The target is an N-acetyltransferase domain-containing protein: MKMREALLSEANELSEFALYSKATWNYSEEFILACKEDLTITEEYIKSNYVYVLENDNMKIGFFSFLRNDNALDFLYLHPRYKGKGYGNILWEFVIEKAHELGLTSFTIDSDPNAKGYYLKMGAKLIGETPSTVFKDRLLPLLQYDV

The starting nanobody, numbered sequentially along its chain: EVQLVESGGGLVQPGGSLRLSCAASGFEFSSYGMYWVRQAPGKGLEWVATISKFGKSTYYVDSVKGRFTISRDNAKKSLYLQMNSLRAEDTAVYYCARGRGRGSKDINLDEVRNYRGQGTLVTVSS

Predicted starting complex, target first:
């Protein structure tokens, strides 16, 4: 099992990976289609940020990213076929390893509400929740992890 | 460091038009949804409009729908607000803002204060 930097040529594949993984959550198809643009990863995004892929035998298990300028975990997605099999813990260990390599003492997470429980379990702390401006019934968790 | 510089405000009569501009630097502009927010004298911060990172989706507060148009030019790292049919209640300081994360549909107004410029004053008066 190997963590590596994302290739520029993987931008479209990672975009589809993120969208596919989000689509397995309890969201309407209309909401998922509305997320497509926000979940799009470009070559410029990969150049400008720290993007990592977890793979085994050339199969992508998950990926994550840190924003270069904000000390923030931006993307974190596990492929749905690996859910419920302990790969979420393994992915998190690599997130922490890379946070150390980047010299972070802490980082923030703007969490999907459905991912809040996962991050709390991994040791992040809830430091804010606010209603979404666009979707009034949606609360937006803000978490912090101390490395 | 994130920098956002608003311009284009001024004094205008009711029914008039203004075009606000925002120059962005210090971050990858095309990776973020962008917002216009405003603060009328003595009032809190109000969300006005949102545009997705590639400009494919726009959203507006009901009071400005049909009168205001948000747009962006990612090559120029610039955000715009075209304001038509201006009313006295549109008088405010207008701020260009970036959220903390990537989503154009998930804004935290408390965090917008950390990623906004100094603002540009729009006064709508006879």

All structures here are predicted, and every effect on binding is computed from them rather than measured.

With E28K, the nanobody is predicted to grip the target far worse than the starting design, which remains the parent. In CDR1, E28 lies against the target's S48 and its similarly charged E44. Lysine might be expected to turn that repulsion into attraction, yet the variant has no reliable pose. Charge alone does not explain this position.

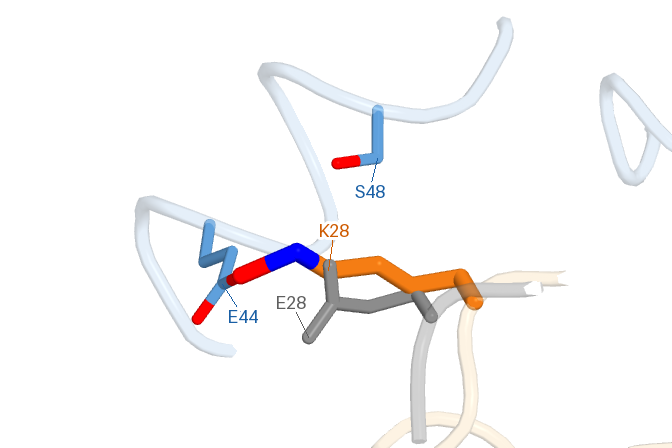
E28K beside target E44 and S48, with the old side chain gray, the new one orange and target residues blue. Each close-up shows one of several predicted models, with close polar atoms joined by dashes; the discussion ignores those that don't recur across predictions.

The computed verdict on G101S with D106W, both in CDR3, is weaker binding. In the parent, G101 grazes target D110, while D106 rests on target L140 and forms a salt bridge with R138. Tryptophan adds bulk and removes the charge, but with paired mutations and an uncertain pose, neither can be singled out.

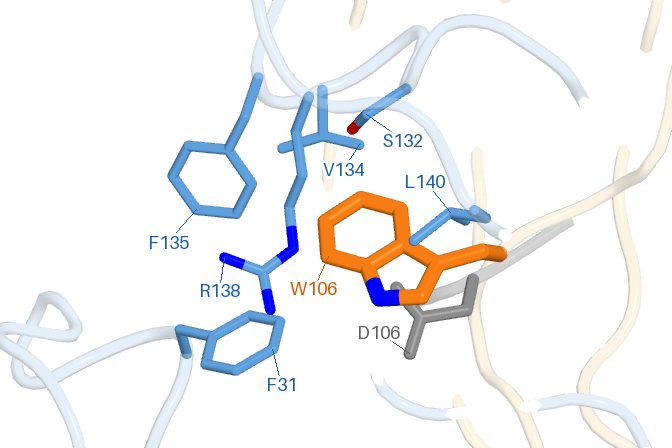
D106W among target S132, F135, R138 and L140.

R102V, within CDR3, is predicted to disfavor binding. The parent's arginine holds target D74 through a salt bridge and a hydrogen bond to its backbone, lies against F75 and bonds to Y77. The variant cannot be placed with confidence, plausibly because a valine side chain offers these polar groups no partner.

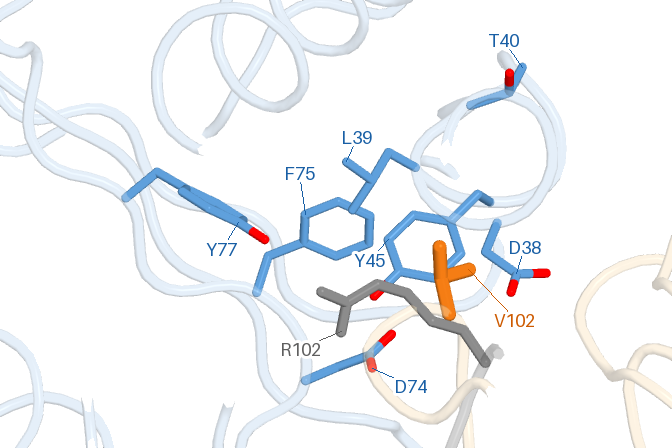
R102V near target D74, F75 and Y77.

As for the R102F variant, it is expected to bind far worse than the parent. No dependable pose emerges here either. Phenylalanine offers more surface than valine but is equally unable to replace the bonds to target D74 and Y77, which suggests that nonpolar bulk is not enough.

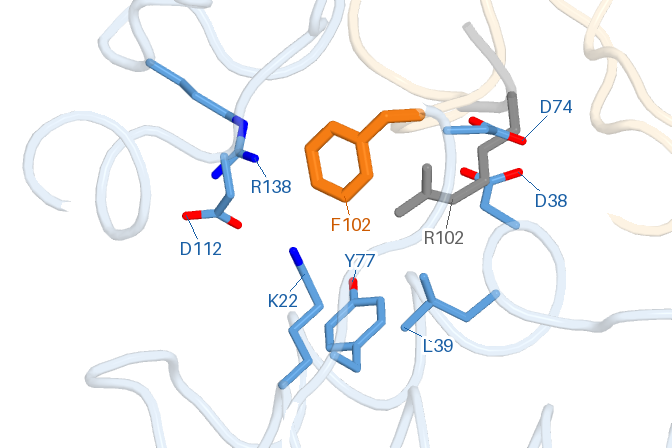
R102F laid onto the parent's pose, near target D38, D74 and Y77.

With S31V, the modelled grip is about the same, and the parent is kept. This CDR1 serine only brushes target Y45, whereas valine settles against it. Elsewhere, binder E28 gains a hydrogen bond to target S48 and binder I107 loses its packing against target T133, so gains and losses may cancel.

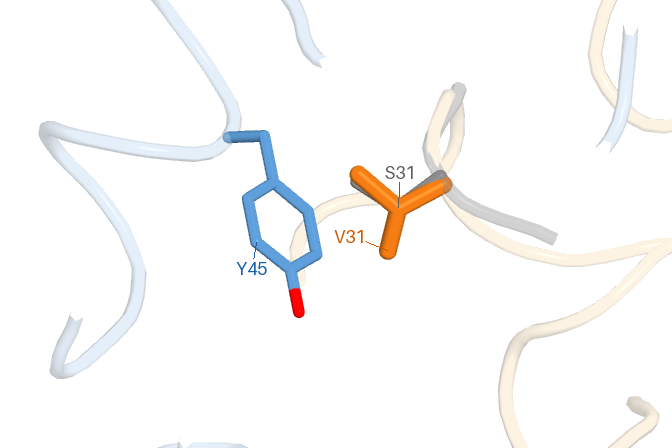
S31V beside target Y45.

The predicted verdict on R102H is improved binding, and this variant becomes the parent. Histidine gives up the salt bridge to target D74 and the bond to Y77, but stays against D74 and F75 and hydrogen-bonds to D74 through both side chain and backbone. Further along CDR3, the K105 backbone bonds to target T133, and D106 trades its salt bridge with target R138 for a hydrogen bond to S132. A compact polar ring may satisfy D74 while letting the loop settle more favorably.

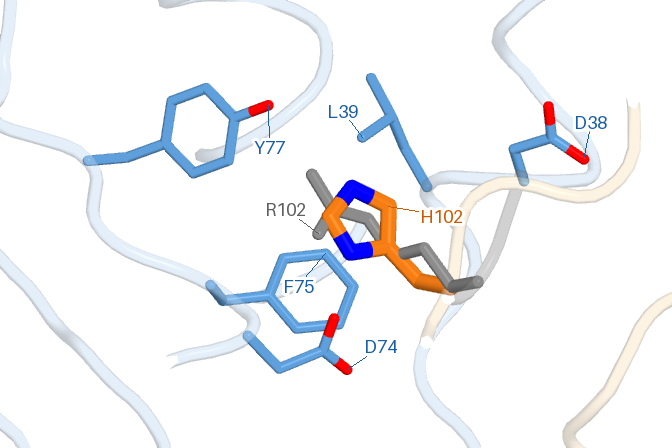
R102H near target D74, F75 and Y77.

F54M, within CDR2, strongly disfavors binding in the prediction. The parent's F54 lies across target E37, T40 and T42, and its backbone bonds to E37. Methionine is also hydrophobic, but it yields no trustworthy pose, perhaps because a flexible chain is a poor substitute for a flat, rigid ring.

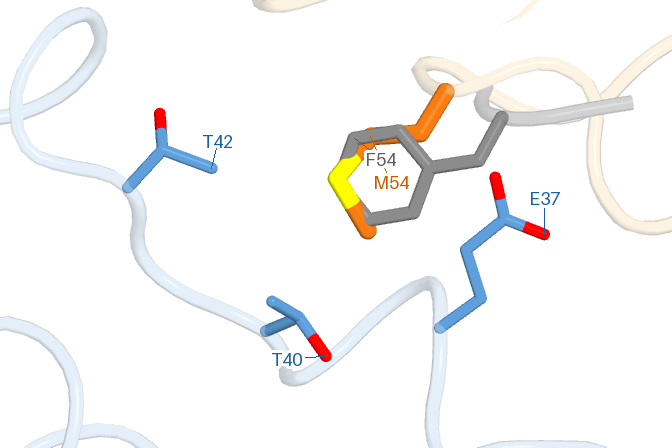
F54M beside target E37, T40 and T42.

The variant pairing E28N in CDR1 with N108S in CDR3 is expected to bind far worse. N28 escapes the repulsion from target E44 but loses the packing too, and merely skims S48. S108 turns a faint contact with target T130 into a hydrogen bond. Among other shifts, binder F54 slips off target T42 and binder K105 loses its hold on target T133 and V134. These losses may outweigh the gains, though the round cannot say which mutation causes them.

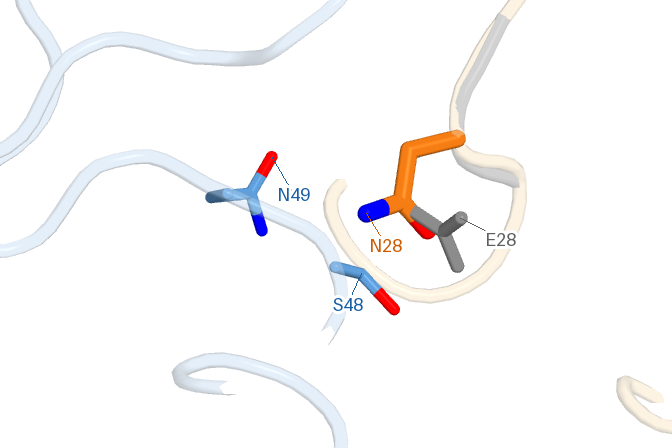
E28N near target S48 and N49, with the parent laid onto the variant's pose.

With F54S, the predicted grip is far weaker, and the variant's placement is unreliable. Serine could in principle keep the backbone bond to target E37, but it is too small to span T40 and T42 as well. Together with methionine, it points to the value of the ring itself.

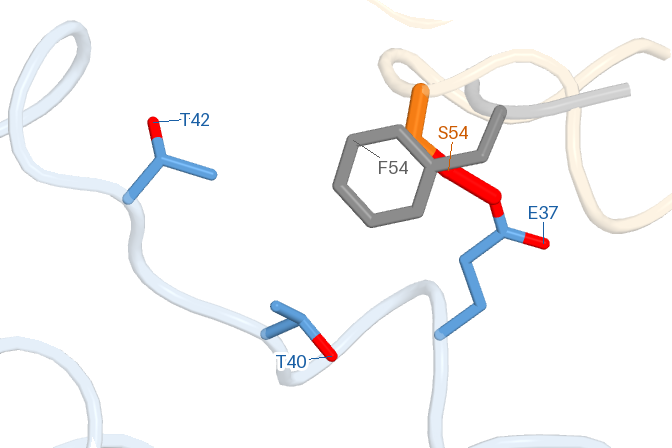
F54S beside target E37, T40 and T42.

For E111D in CDR3, the computed verdict is worsened binding. Glutamate just reaches target L142, and the shorter aspartate makes no lasting contact. Binder H102 picks up target L39, but S104 loses a hydrogen bond to target D38, and K105 again releases target T133 and V134. The cost seems to be indirect, passed along the loop.

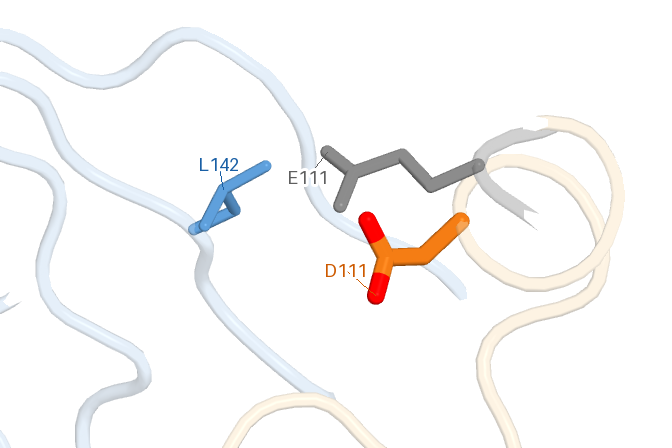
E111D beside target L142.

Y32N, within CDR1, is predicted to disfavor binding strongly. The parent's tyrosine only grazes target L67 and D70, and asparagine keeps no stable contact. Binder K105 also comes away from target V134. These small changes do not readily explain so large a decline.

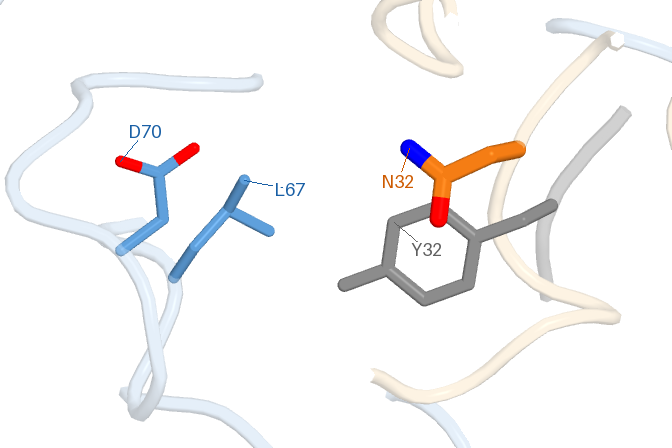
Y32N near target L67 and D70.

As for Y59L combined with H102Q, the variant is expected to bind far worse, and it has no convincing pose. In the parent, Y59 of CDR2 rests on target V134, and H102 engages target D74 and F75. Glutamine can still form hydrogen bonds, but both positions lose a ring, and either mutation could be responsible.

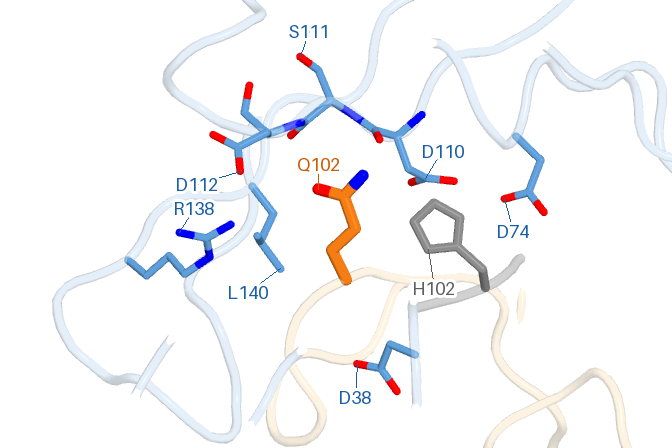
H102Q laid onto the parent's pose, near target D38, D74 and D110.

With I107T in CDR3, the modelled grip is far worse. Isoleucine makes only glancing contact with target T130 and T133, yet the smaller, more polar threonine leaves the complex poorly defined. The contacts do not account for this, although I107 may help to shape the loop.

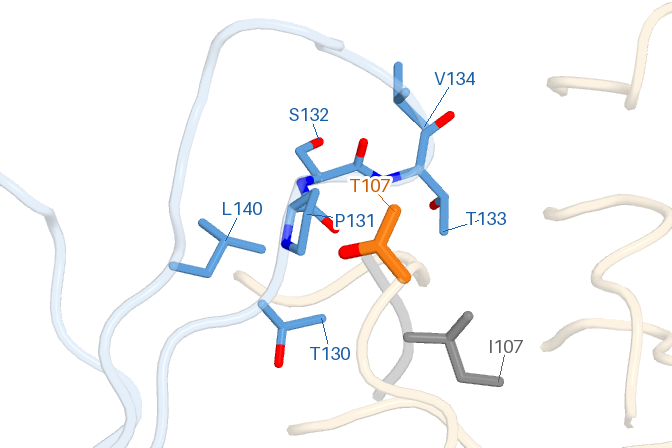
I107T laid onto the parent's pose, near target T130, S132 and T133.

The predicted verdict on E28L with G103F is improved binding, and both mutations join R102H in the parent. In CDR1, L28 keeps the packing against target E44 without the like charge. In CDR3, where glycine scarcely met target D38, F103 lies against C35 and D38. Relief of repulsion and added contact surface are both plausible benefits, but the round does not separate them.

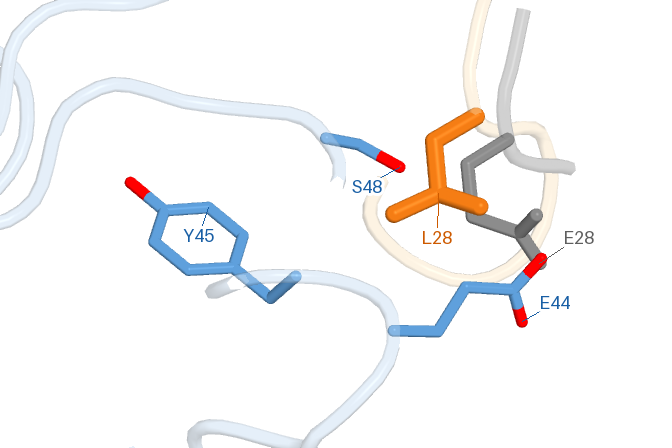
E28L beside target E44, Y45 and S48.

H102I, within CDR3, is computed to disfavor binding relative to this new parent. Isoleucine still touches target D74 but loses the hydrogen bonds to it and the packing against F75. Binder F54 and F103 also draw away from target T42 and D38, respectively. As with valine and phenylalanine, a nonpolar side chain seems to leave D74 unsatisfied.

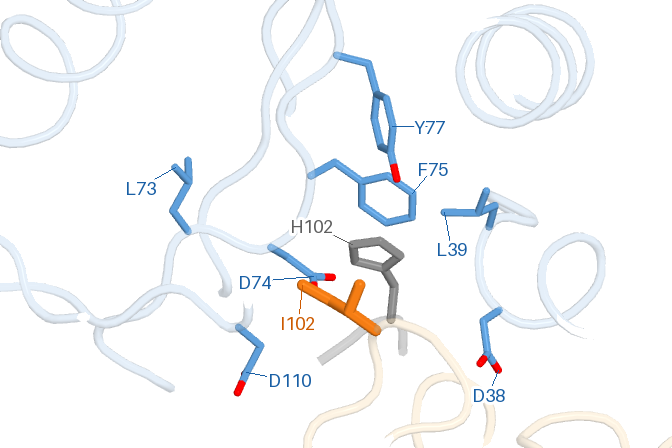
H102I near target D38, D74, F75 and Y77.

The Y32P variant is expected to bind better, and it becomes the parent. Proline gives up tyrosine's faint contacts with target L67 and D70 and makes no steady ones itself. In CDR3, F103 moves from target C35 and D38 to D112, while H102 gains contact with target D38 and loses its bond to the D74 backbone. Asparagine also lacked contacts here and fared far worse in an earlier parent, so removing tyrosine is unlikely to be the explanation. Proline's constrained backbone may instead influence how the loops sit.

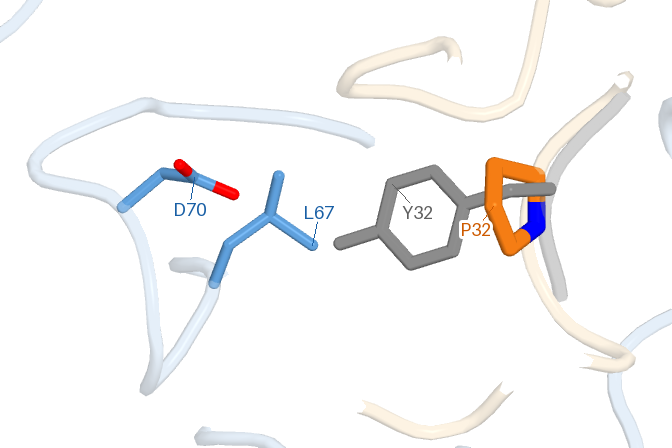
Y32P near target L67 and D70.

The best design overall carries E28L, Y32P, R102H and G103F, and is predicted to bind far better than the start, with a confidently modelled interface: EVQLVESGGGLVQPGGSLRLSCAASGFLFSSPGMYWVRQAPGKGLEWVATISKFGKSTYYVDSVKGRFTISRDNAKKSLYLQMNSLRAEDTAVYYCARGRGHFSKDINLDEVRNYRGQGTLVTVSS

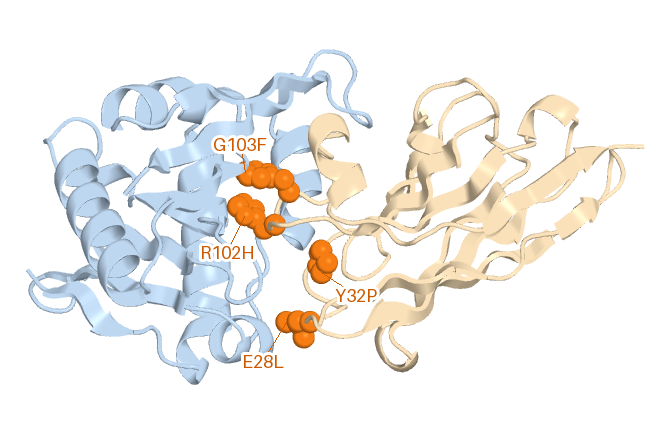
The final complex, with the target pale blue, the binder pale orange and the side chains from E28L, Y32P, R102H and G103F as orange spheres.

The predictions favor a binder that meets this target's acidic residues with hydrogen bonds and well-placed positive charges. In CDR2, S52 and the backbone of residues 54 to 56 bond to target E37, while K53 bonds to the backbone of target D38 and T40. In CDR3, R98, R100 and K105 form salt bridges with target D70, D110 and D38, respectively, and S104, D106 and N108 bond to target D38, S132 and T130. Position 102 does best with histidine, a compact polar ring that bonds to target D74 and Y77.

Around this polar core, the models favor an aromatic ring at binder position 54 over target T40 and T42, with W47 and Y59 resting on target T133 and V134. Hydrophobic L28 and F103 are favored as a pair. P32, I107 and E111 are preferred despite little direct contact, so a lightly engaged residue is not necessarily free to change.

The predictions argue against nonpolar side chains at 102, methionine or serine at 54, lysine at 28, asparagine at 32, threonine at 107 and a shorter acid at 111. They also counsel caution with mutations that pull binder K105 off target V134, a shift shared by several variants modelled as weaker.